# Side-chain replacements in a nanobody against GrpE

The target is protein GrpE from a Saprospiraceae bacterium.

Target sequence: MLTEENKNPIEDLIESGNEDANPEMASSNSANLPDNSNSDELEKLKAELIDQKDKFLRLYAEFDNFKRRTSKERIDLIKTAGQDIIVELLGILDDFERAQRMSVETENKNLYPEGMELIYNKFFSLLTHKGLKALDSTGTDFNPELHEAIAEIPASSDSLKSKVIDTTEKGYYLGDKIIRFAKVVVGK

Starting nanobody, numbered sequentially along the chain: QVQLQESGGGLVQAGGSLRLSCAASGNISRGLSMGWYRQAPGKEREFVAGIRSGGNTNYADSVKGRFTISRDNAKNTVYLQMNSLKPEDTAVYYCAVPLPGSSFYTLKVAYWGQGTQVTVSS

Computed backbone of the complex, before any changes:
């Protein structure tokens, strides 16, 4: 069986096997005394043992690299677990914020009653505990790594050129990763 | 319900200083954008100074260099240090939280404080 899983250190096994190939085989011939034919076979077997030991050590290194890589990949998956679900939930955050905006703009408190505000804050807090963090976009310099410009308007002053004038859809981080760019209006 | 509590207003002579505080309480996340606005008698409410959740600050031209806004990172409290006060600074000062994504200059505000009177005598 050529692919046995071995829980012991492989290097110790290789070194032990290396010792067994030596002089005891040469001295235990029962038929005739050793000759050049037996010496040539021993040298060939020694060379093969060295080659197999080298291949085994190379495989061990490859296995160790694989273990390190898969452990890192597992950590990365844990950090981003549930990302697809959280991205879908961002639309609900947007809807709450739109209702609040509408309530203020139309002076109609029925569009965003206190109960809705309580639910929004609890929902946002729960997502924050899961690693969600909103981008702070309005008033900052436009950054294409964070923002998607959906419109450009004439800047009222040179100081507002290339700045985010308004955020129409908030962007978010989940942990250290951006999961949605902010949609913004930029001064030109 | 979110409540904003202003303090630190009062009467002061021209050239003097005051420090306003605004503590946010209730059901709000820490690190909100918060700003100060003021309204003199017979005039419209205007933006004074604001601090975004990310720490960026904005000032109205009329107060730039004289007023400083800051925030206590451990609390939902913002401060407005007002130096070199002028009689034109006399107004009721309001703390506010803007609507998400809105510029301070639009006066689109989710929550207003009750206001604190600042009077600067000549």
């Amino acid at each position: 069986m050529l692919t046995e899983e071995n829980k012991n250190p492989i290097e110790d096994l290789i070194e032990s096997g290396n010792e067994d190939a030596n002089p005891e085989m040469a001295s235990s011939n029962s038929a005739n005394l050793p000759d050049n034919s037996n010496s040539d076979e021993l040298e060939k077997l020694k060379a093969e043992l060295i080659d197999q030991k080298d291949k085994f050590l190379r495989l061990y290194a490859e296995f160790d690299n694989f273990k390190r890589r898969t452990s890192k990949e597992r950590i990365d998956l844990i950090k981003t677990a549930g990302q697809d679900i959280i991205v879908e939930l961002l639309g609900i955050l947007d809807d709450f914020e739109r209702a609040q905006r509408m309530s203020v703009e139309t002076e109609n408190k029925n569009l965003y009653p206190e109960g809705m505000e309580l639910i929004y804050n609890k929902f946002f807090s729960l997502l924050t505990h899961k690693g969600l963090k909103a981008l702070d976009s309005t008033g900052t310099d436009f950054n294409p790594e964070l923002h998607e410009a959906i419109a450009e308007i004439p800047a009222s002053s040179d100081s507002l050129k290339s700045k985010v004038i308004d955020t129409t859809e908030k962007g978010y981080y989940l942990g250290d990763k951006i999961i949605r760019f902010a949609k913004v209006v930029v001064g030109k | 319900q979110v409540q904003l509590q202003e303090s630190g207003g009062g009467l002061v002579q021209a050239g003097g200083s005051l420090r306003l505080s605004c503590a946010a309480s209730g059901n709000i996340s820490r690190g909100l954008s918060m700003g100060w606005y003021r309204q003199a008698p017979g005039k419209e409410r205007e933006f004074v100074a604001g601090i975004r959740s990310g720490g960026n600050t904005n000032y109205a031209d009329s107060v730039k260099g004289r007023f400083t806004i800051s925030r206590d990172n451990a609390k939902n409290t913002v401060y407005l240090q007002m130096n070199s006060l002028k009689p034109e600074d006399t107004a009721v000062y309001y703390c506010a939280v803007p609507l998400p994504g809105s510029s301070f200059y639009t006066l689109k505000v989710a929550y207003w404080g009750q206001g604190t009177q600042v009077t600067v005598s000549s």

All structures and binding effects described here are model predictions, not experimental observations.

## CDR3 and its neighbouring loops

The first design puts phenylalanine in place of Ser102 in the binder's CDR3, and the predicted effect is strongly negative. Serine hydrogen-bonds to target Arg101, whereas the variant has no reliable binding pose, perhaps because the ring is too bulky. The starting sequence remains the template, meaning the best design so far, on which each new design is built and against which it is judged.

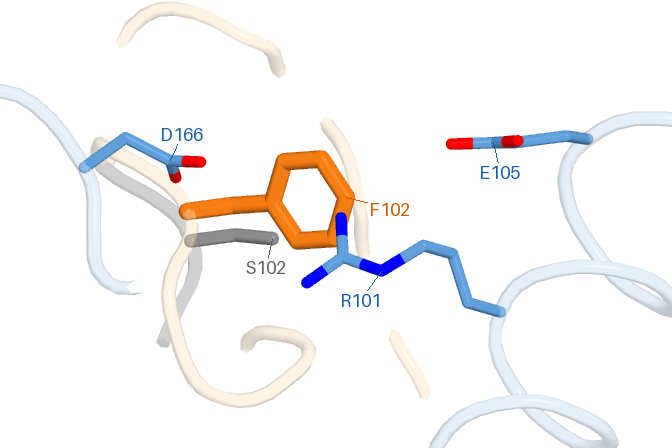
Phenylalanine in place of Ser102, overlaid on the template's pose near target Arg101, Glu105 and Asp166, with the old side chain gray, the new one orange and target residues blue. Only one of the repeated predictions is pictured each time, with dashes for its possible hydrogen bonds; the text follows the consensus of the predictions, so the two can differ.

With tyrosine in place of Leu32 in CDR1 and arginine in place of Asn56 in CDR2, the modelled interaction gets stronger. Leucine has no stable partner, but tyrosine hydrogen-bonds to Gln100 and Glu117 on the target's helices and rests against Tyr120. Where asparagine only grazes target Thr140, arginine lies along that loop, forming a salt bridge with Asp136 and a hydrogen bond to the Thr138 backbone. Either longer polar side chain could explain the gain, and both enter the template.

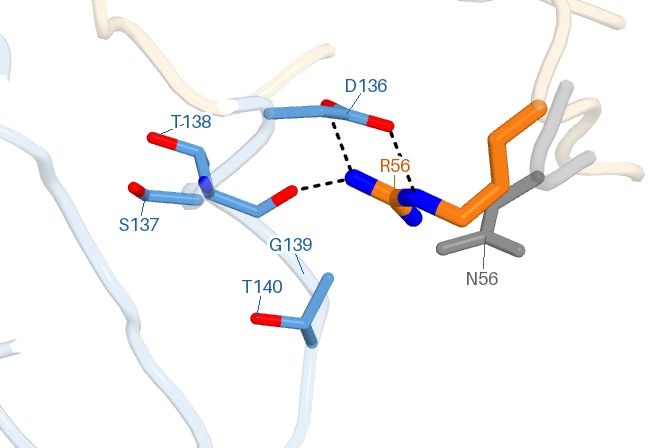
Arginine in place of Asn56, beside the target segment from Asp136 to Thr140.

Lysines in place of Ser29 in CDR1 and Leu99 in CDR3 have a strongly negative predicted effect. In the template, Ser29 hydrogen-bonds through its backbone to target Asn121, and Leu99 lies against target Gln100, Arg101 and Val104. The variant cannot be placed confidently, possibly because Lys99 brings positive charge close to that arginine.

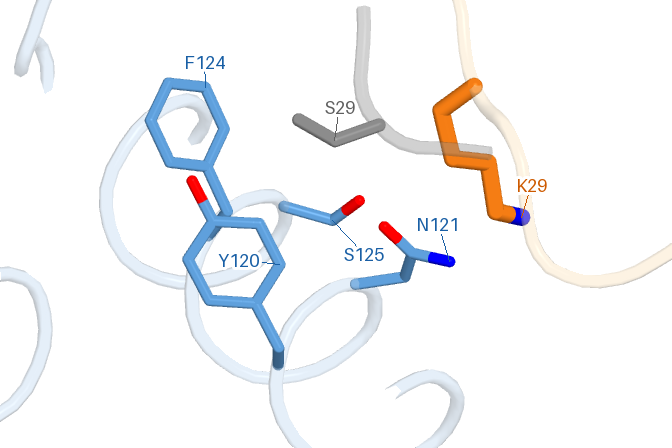
Lysine in place of Ser29, overlaid on the template's pose near target Tyr120, Asn121 and Phe124.

Aspartate in place of Arg52 in CDR2, with phenylalanine in place of Gly101 in CDR3, makes the modelled interaction much weaker. Arg52 ordinarily rests against target Asp136 and Thr138, while the glycine backbone hydrogen-bonds to target Thr138 and the Thr167 backbone. No dependable pose remains. Repulsion between aspartates and crowding at the glycine site are both plausible causes.

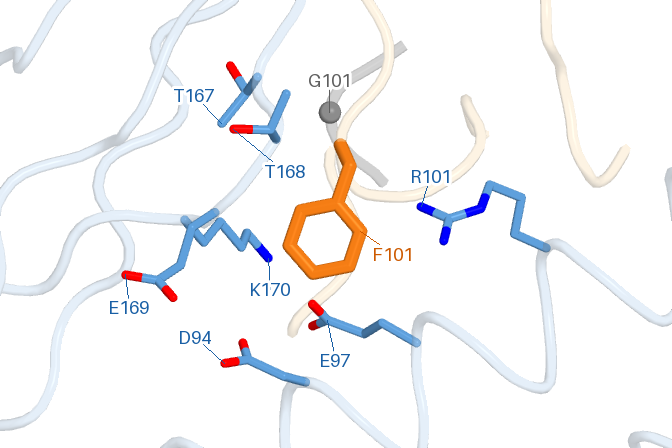
Phenylalanine in place of Gly101, near target Glu97, Arg101, Thr167 and Lys170.

For lysine in place of Arg56 and tyrosine in place of Ser103 in CDR3, the predicted effect is strongly negative. Arginine's bonds to target Asp136 and Thr138, and serine's glancing contact with target Thr138, Ile165 and Asp166, give way to an uncertain pose. Lysine may not reproduce arginine's hydrogen bonding despite its equal charge, or tyrosine may not fit.

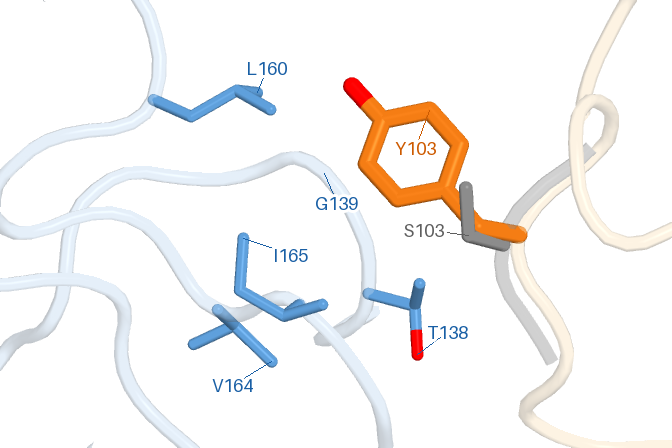
Tyrosine in place of Ser103, near target Thr138, Gly139 and Ile165.

The modelled interaction gets weaker with lysine in place of Gly31 in CDR1 and asparagine in place of Arg56. Glycine skims target Phe124 and Lys170, and the new lysine finds no lasting partner. Asparagine gives up the salt bridge to target Asp136, although the backbone of binder Gly54 now bonds to that residue. This supports a role for Arg56 without isolating it.

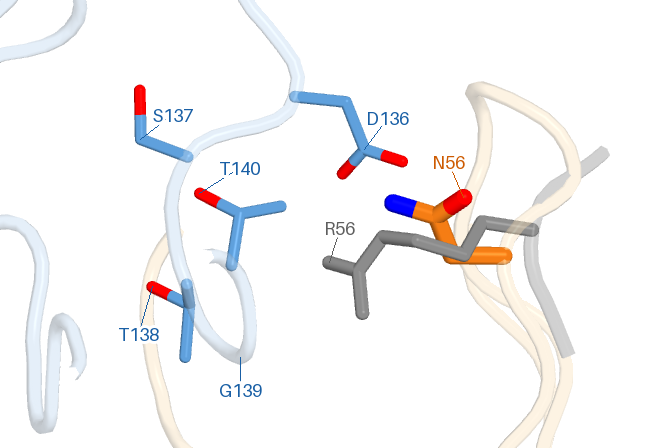
Asparagine in place of Arg56, beside target Asp136, Thr138 and Thr140.

## CDR3 between helix and strand

Alanine in place of Pro100 and asparagine in place of Ser102 greatly weaken the modelled interaction. Proline sits against target Glu97 and bonds through its backbone to target Arg101, while serine lightly brushes target Arg101, Thr138 and Asp166. The variant lacks a convincing pose, which could reflect lost loop rigidity or added bulk at position 102.

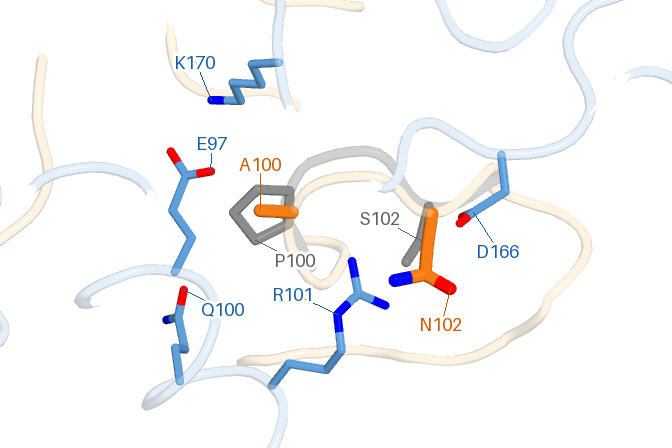
Alanine in place of Pro100 and asparagine in place of Ser102, overlaid on the template's pose near target Glu97, Arg101 and Asp166.

Phenylalanine in place of Ser102, now on the template carrying Tyr32 and Arg56, has a strongly negative predicted effect. Serine's contacts are only marginal here, yet the binder again cannot be positioned reliably. Its small size may therefore matter more than its earlier hydrogen bond to target Arg101.

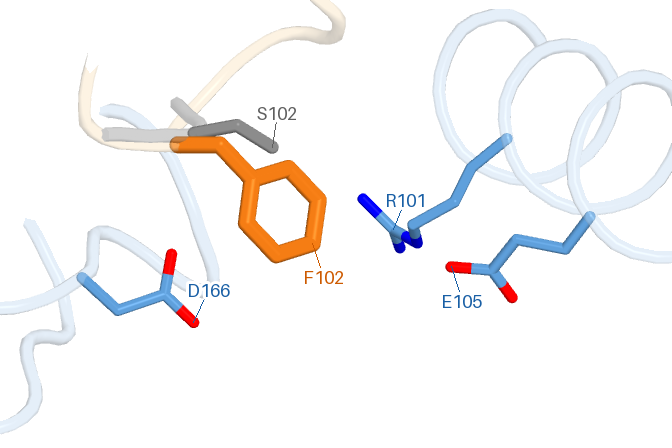
Phenylalanine in place of Ser102, near target Arg101, Glu105 and Asp166.

With glycine in place of Arg52 and tyrosine in place of Leu99, the modelled interaction gets much weaker. Glycine removes the side chain lying against target Asp136 and Thr138, and tyrosine introduces a large ring where leucine meets the target helix. Without a trustworthy pose, neither replacement can be singled out.

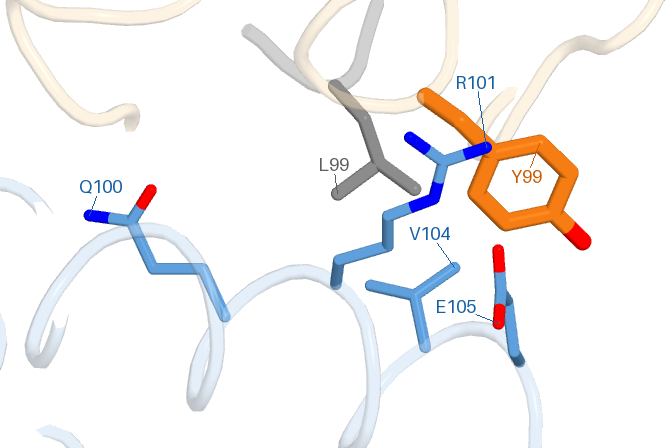
Tyrosine in place of Leu99, near target Gln100, Arg101 and Val104.

Phenylalanines in place of Leu99 and Ala110, both in CDR3, give a strongly negative predicted effect. Both original residues face target Gln100 and Val104, alanine only just reaching them. The variant has no well-defined pose, suggesting that this helical surface cannot accommodate both rings.

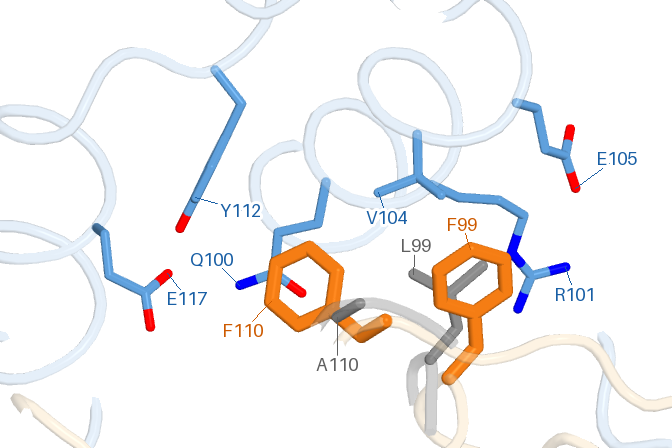
Phenylalanines in place of Leu99 and Ala110, near target Gln100, Val104 and Tyr112.

Histidine in place of Gly101, on its own, makes the modelled interaction much weaker. Histidine hydrogen-bonds to target Glu97 and the Thr167 backbone and leans against Lys170. However, glycine's backbone-to-backbone bond with Thr167 disappears, as do the bond from binder Pro100 to target Arg101 and the contact of binder Arg52 with target Thr138. New side-chain contacts apparently cannot compensate for a disturbed backbone fit.

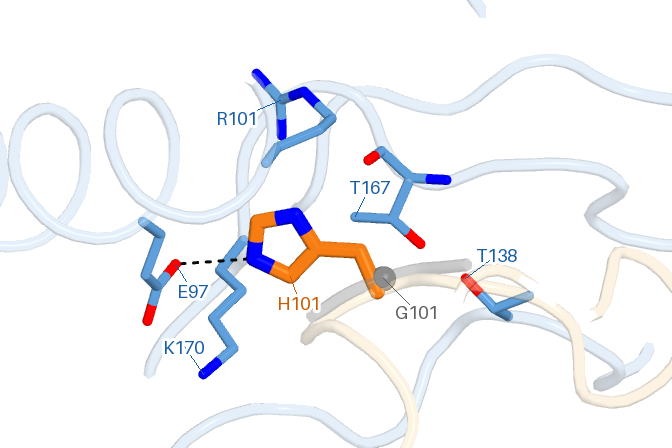
Histidine in place of Gly101, among target Glu97, Thr138, Thr167 and Lys170.

## Around target Thr138 and Thr167

The predicted effect of glutamate in place of Asn58 in CDR2 is positive. Asparagine has no persistent contact, and glutamate only brushes target Thr138 and Gly139, while binder Ser29 loses its backbone bond to target Asn121. These contacts do not explain the gain. Glu58 joins the template.

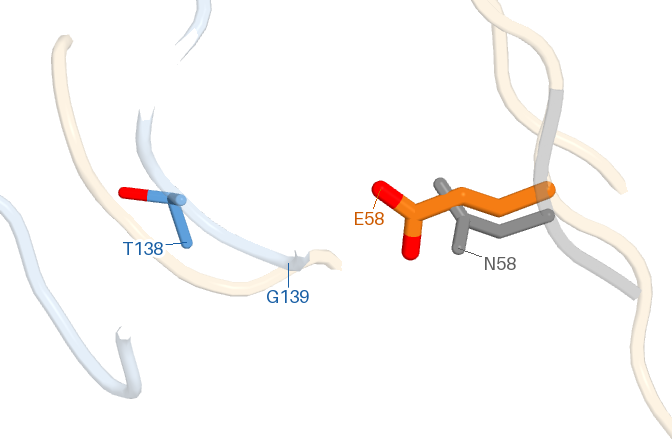
Glutamate in place of Asn58, near target Thr138 and Gly139.

Phenylalanine in place of Tyr32, together with asparagine in place of Gly101, weakens the modelled interaction. Lacking the hydroxyl, the ring loses its hydrogen bond to target Glu117, and it no longer rests on Tyr120. Asparagine contacts target Thr167 and Lys170 but forfeits the backbone pairing with Thr167. Either loss could be responsible.

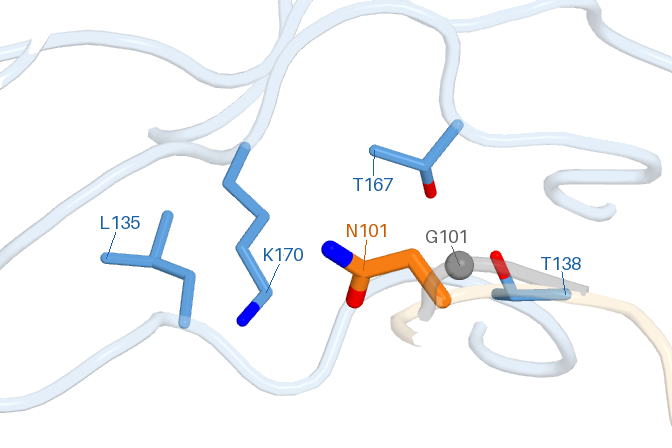
Asparagine in place of Gly101, near target Thr138, Thr167 and Lys170.

Lysine in place of Glu58 has a negative predicted effect. The faint contact with target Thr138 and Gly139 vanishes, although binder Ser29 regains its bond to target Asn121. Since glutamate outperforms both asparagine and lysine, a longer-range preference for negative charge is possible, but no direct charged partner is evident.

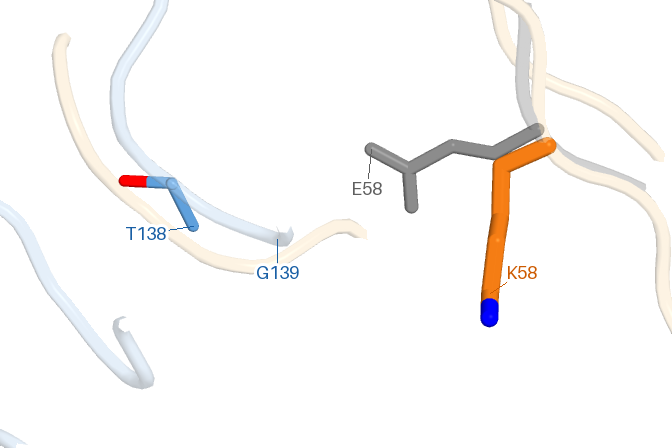
Lysine in place of Glu58, near target Thr138 and Gly139.

With leucine in place of Gly101 and threonine in place of Ser102, the predicted effect is strongly negative. Threonine, like serine, makes little contact. Leucine lies against target Thr167 and Lys170, but the backbone pairing with Thr167 is lost, along with binder Arg52's contact with target Thr138. The same losses accompany histidine and asparagine at 101, suggesting that this close approach depends on glycine.

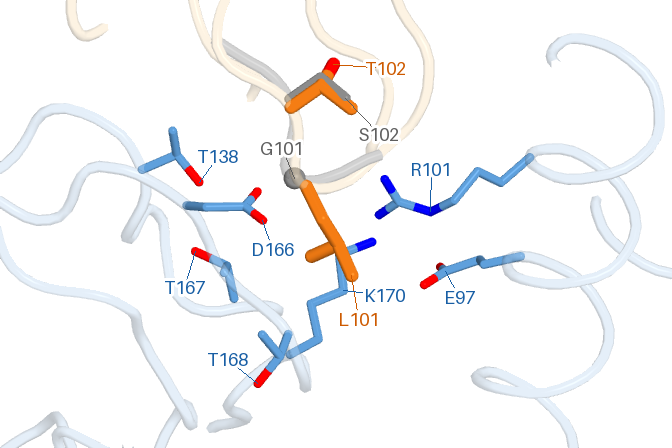
Leucine in place of Gly101 and threonine in place of Ser102, near target Arg101, Thr138, Thr167 and Lys170.

## The helical face and the Asp136 loop

Threonine in place of Leu99 and leucine in place of Ala110 make the modelled interaction stronger. The smaller threonine keeps contact with target Arg101 and Val104 but releases Gln100, while Leu110 retains alanine's contact with target Gln100 and extends to Tyr112. Binder Tyr32 also regains a hydrogen bond to target Gln100, and binder Ser29 settles against target Tyr120. Redistributing bulk may improve the fit, though the separate contributions are unknown. Both replacements pass into the template.

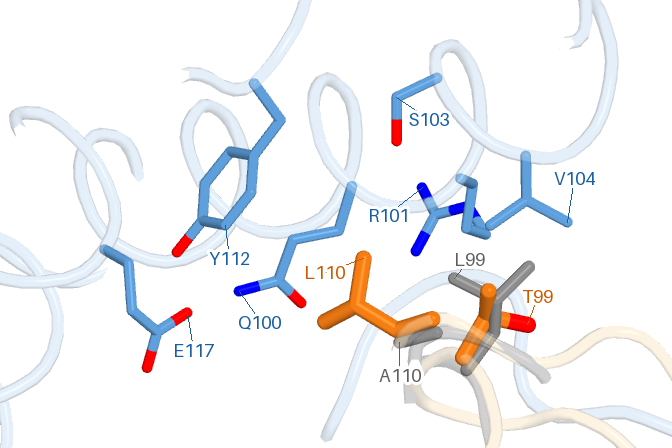
Threonine in place of Leu99 and leucine in place of Ala110, near target Gln100, Arg101, Val104 and Tyr112.

Histidine in place of Arg52 leaves the modelled interaction essentially unchanged. It keeps the contact with target Asp136 and drops that with Thr138, implying that neither the latter contact nor arginine itself is essential. The template retains Arg52.

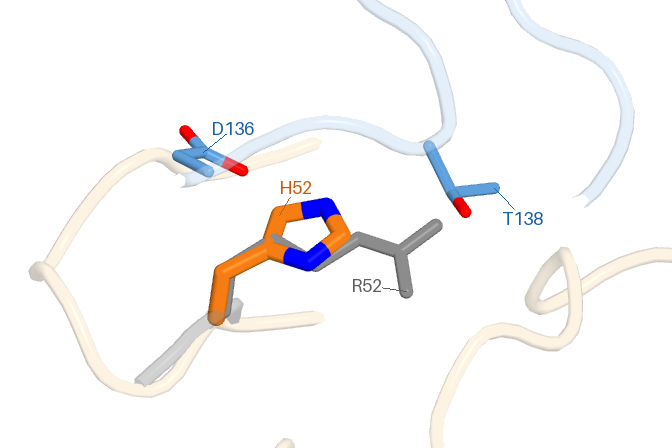
Histidine in place of Arg52, beside target Asp136 and Thr138.

For arginines in place of Tyr32 and Leu110, the predicted effect is negative. Arg32 hydrogen-bonds to target Gln100 and forms a salt bridge with Glu117, but lacks tyrosine's packing against these residues and Tyr120. Arg110 touches target Gln100 and Val104 and exchanges packing against Tyr112 for a bond to its backbone. The new polar contacts seem not to repay the lost packing, and the template stands.

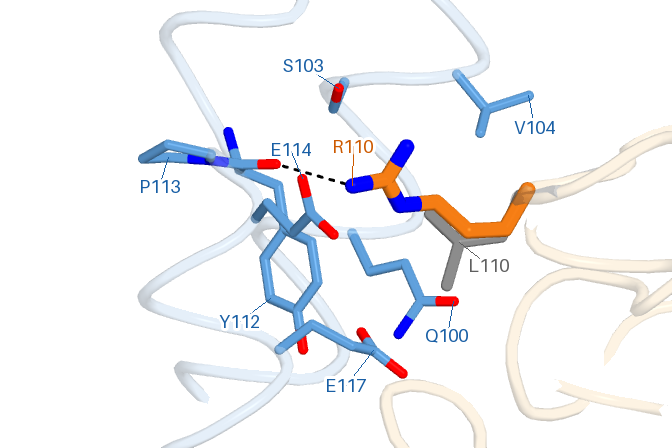
Arginine in place of Leu110, near target Gln100, Val104 and Tyr112.

## The interface as a whole

The best design carries Tyr32, Arg56, Glu58, Thr99 and Leu110. Its interface is confidently predicted, and its modelled interaction is much stronger than that of the starting nanobody.

Final sequence: QVQLQESGGGLVQAGGSLRLSCAASGNISRGYSMGWYRQAPGKEREFVAGIRSGGRTEYADSVKGRFTISRDNAKNTVYLQMNSLKPEDTAVYYCAVPTPGSSFYTLKVLYWGQGTQVTVSS

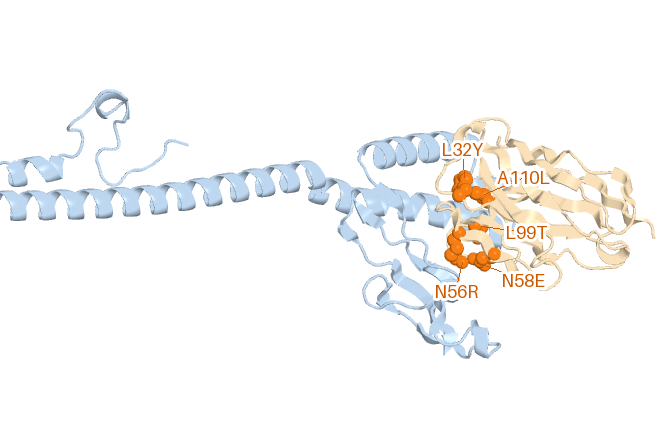
The final complex, with the target pale blue, the binder pale orange and side chains that differ from the start as orange spheres.

On the target's helices, the predictions favor a hydrogen-bonding aromatic residue at binder position 32, where tyrosine engages target Gln100, Glu117 and Tyr120. They also favor compact threonine at 99 paired with aliphatic leucine at 110. The binder's unchanged Asn27 and Tyr111 add hydrogen bonds to target Asn121 and Glu117, respectively. Along the target's Asp136 loop, the preference is for arginine at binder position 56 and glutamate at 58, while 52 accepts arginine or histidine.

The clearest predicted preference is to preserve the binder's Pro100, Gly101 and Ser102, especially the glycine, whose backbone pairs with target Thr167. Bulk at 101 or 102 and lysine at 58 are best avoided. Aromatic residues or lysine at 99, and arginines at 32 and 110, also appear unfavorable, although that evidence comes only from combined replacements.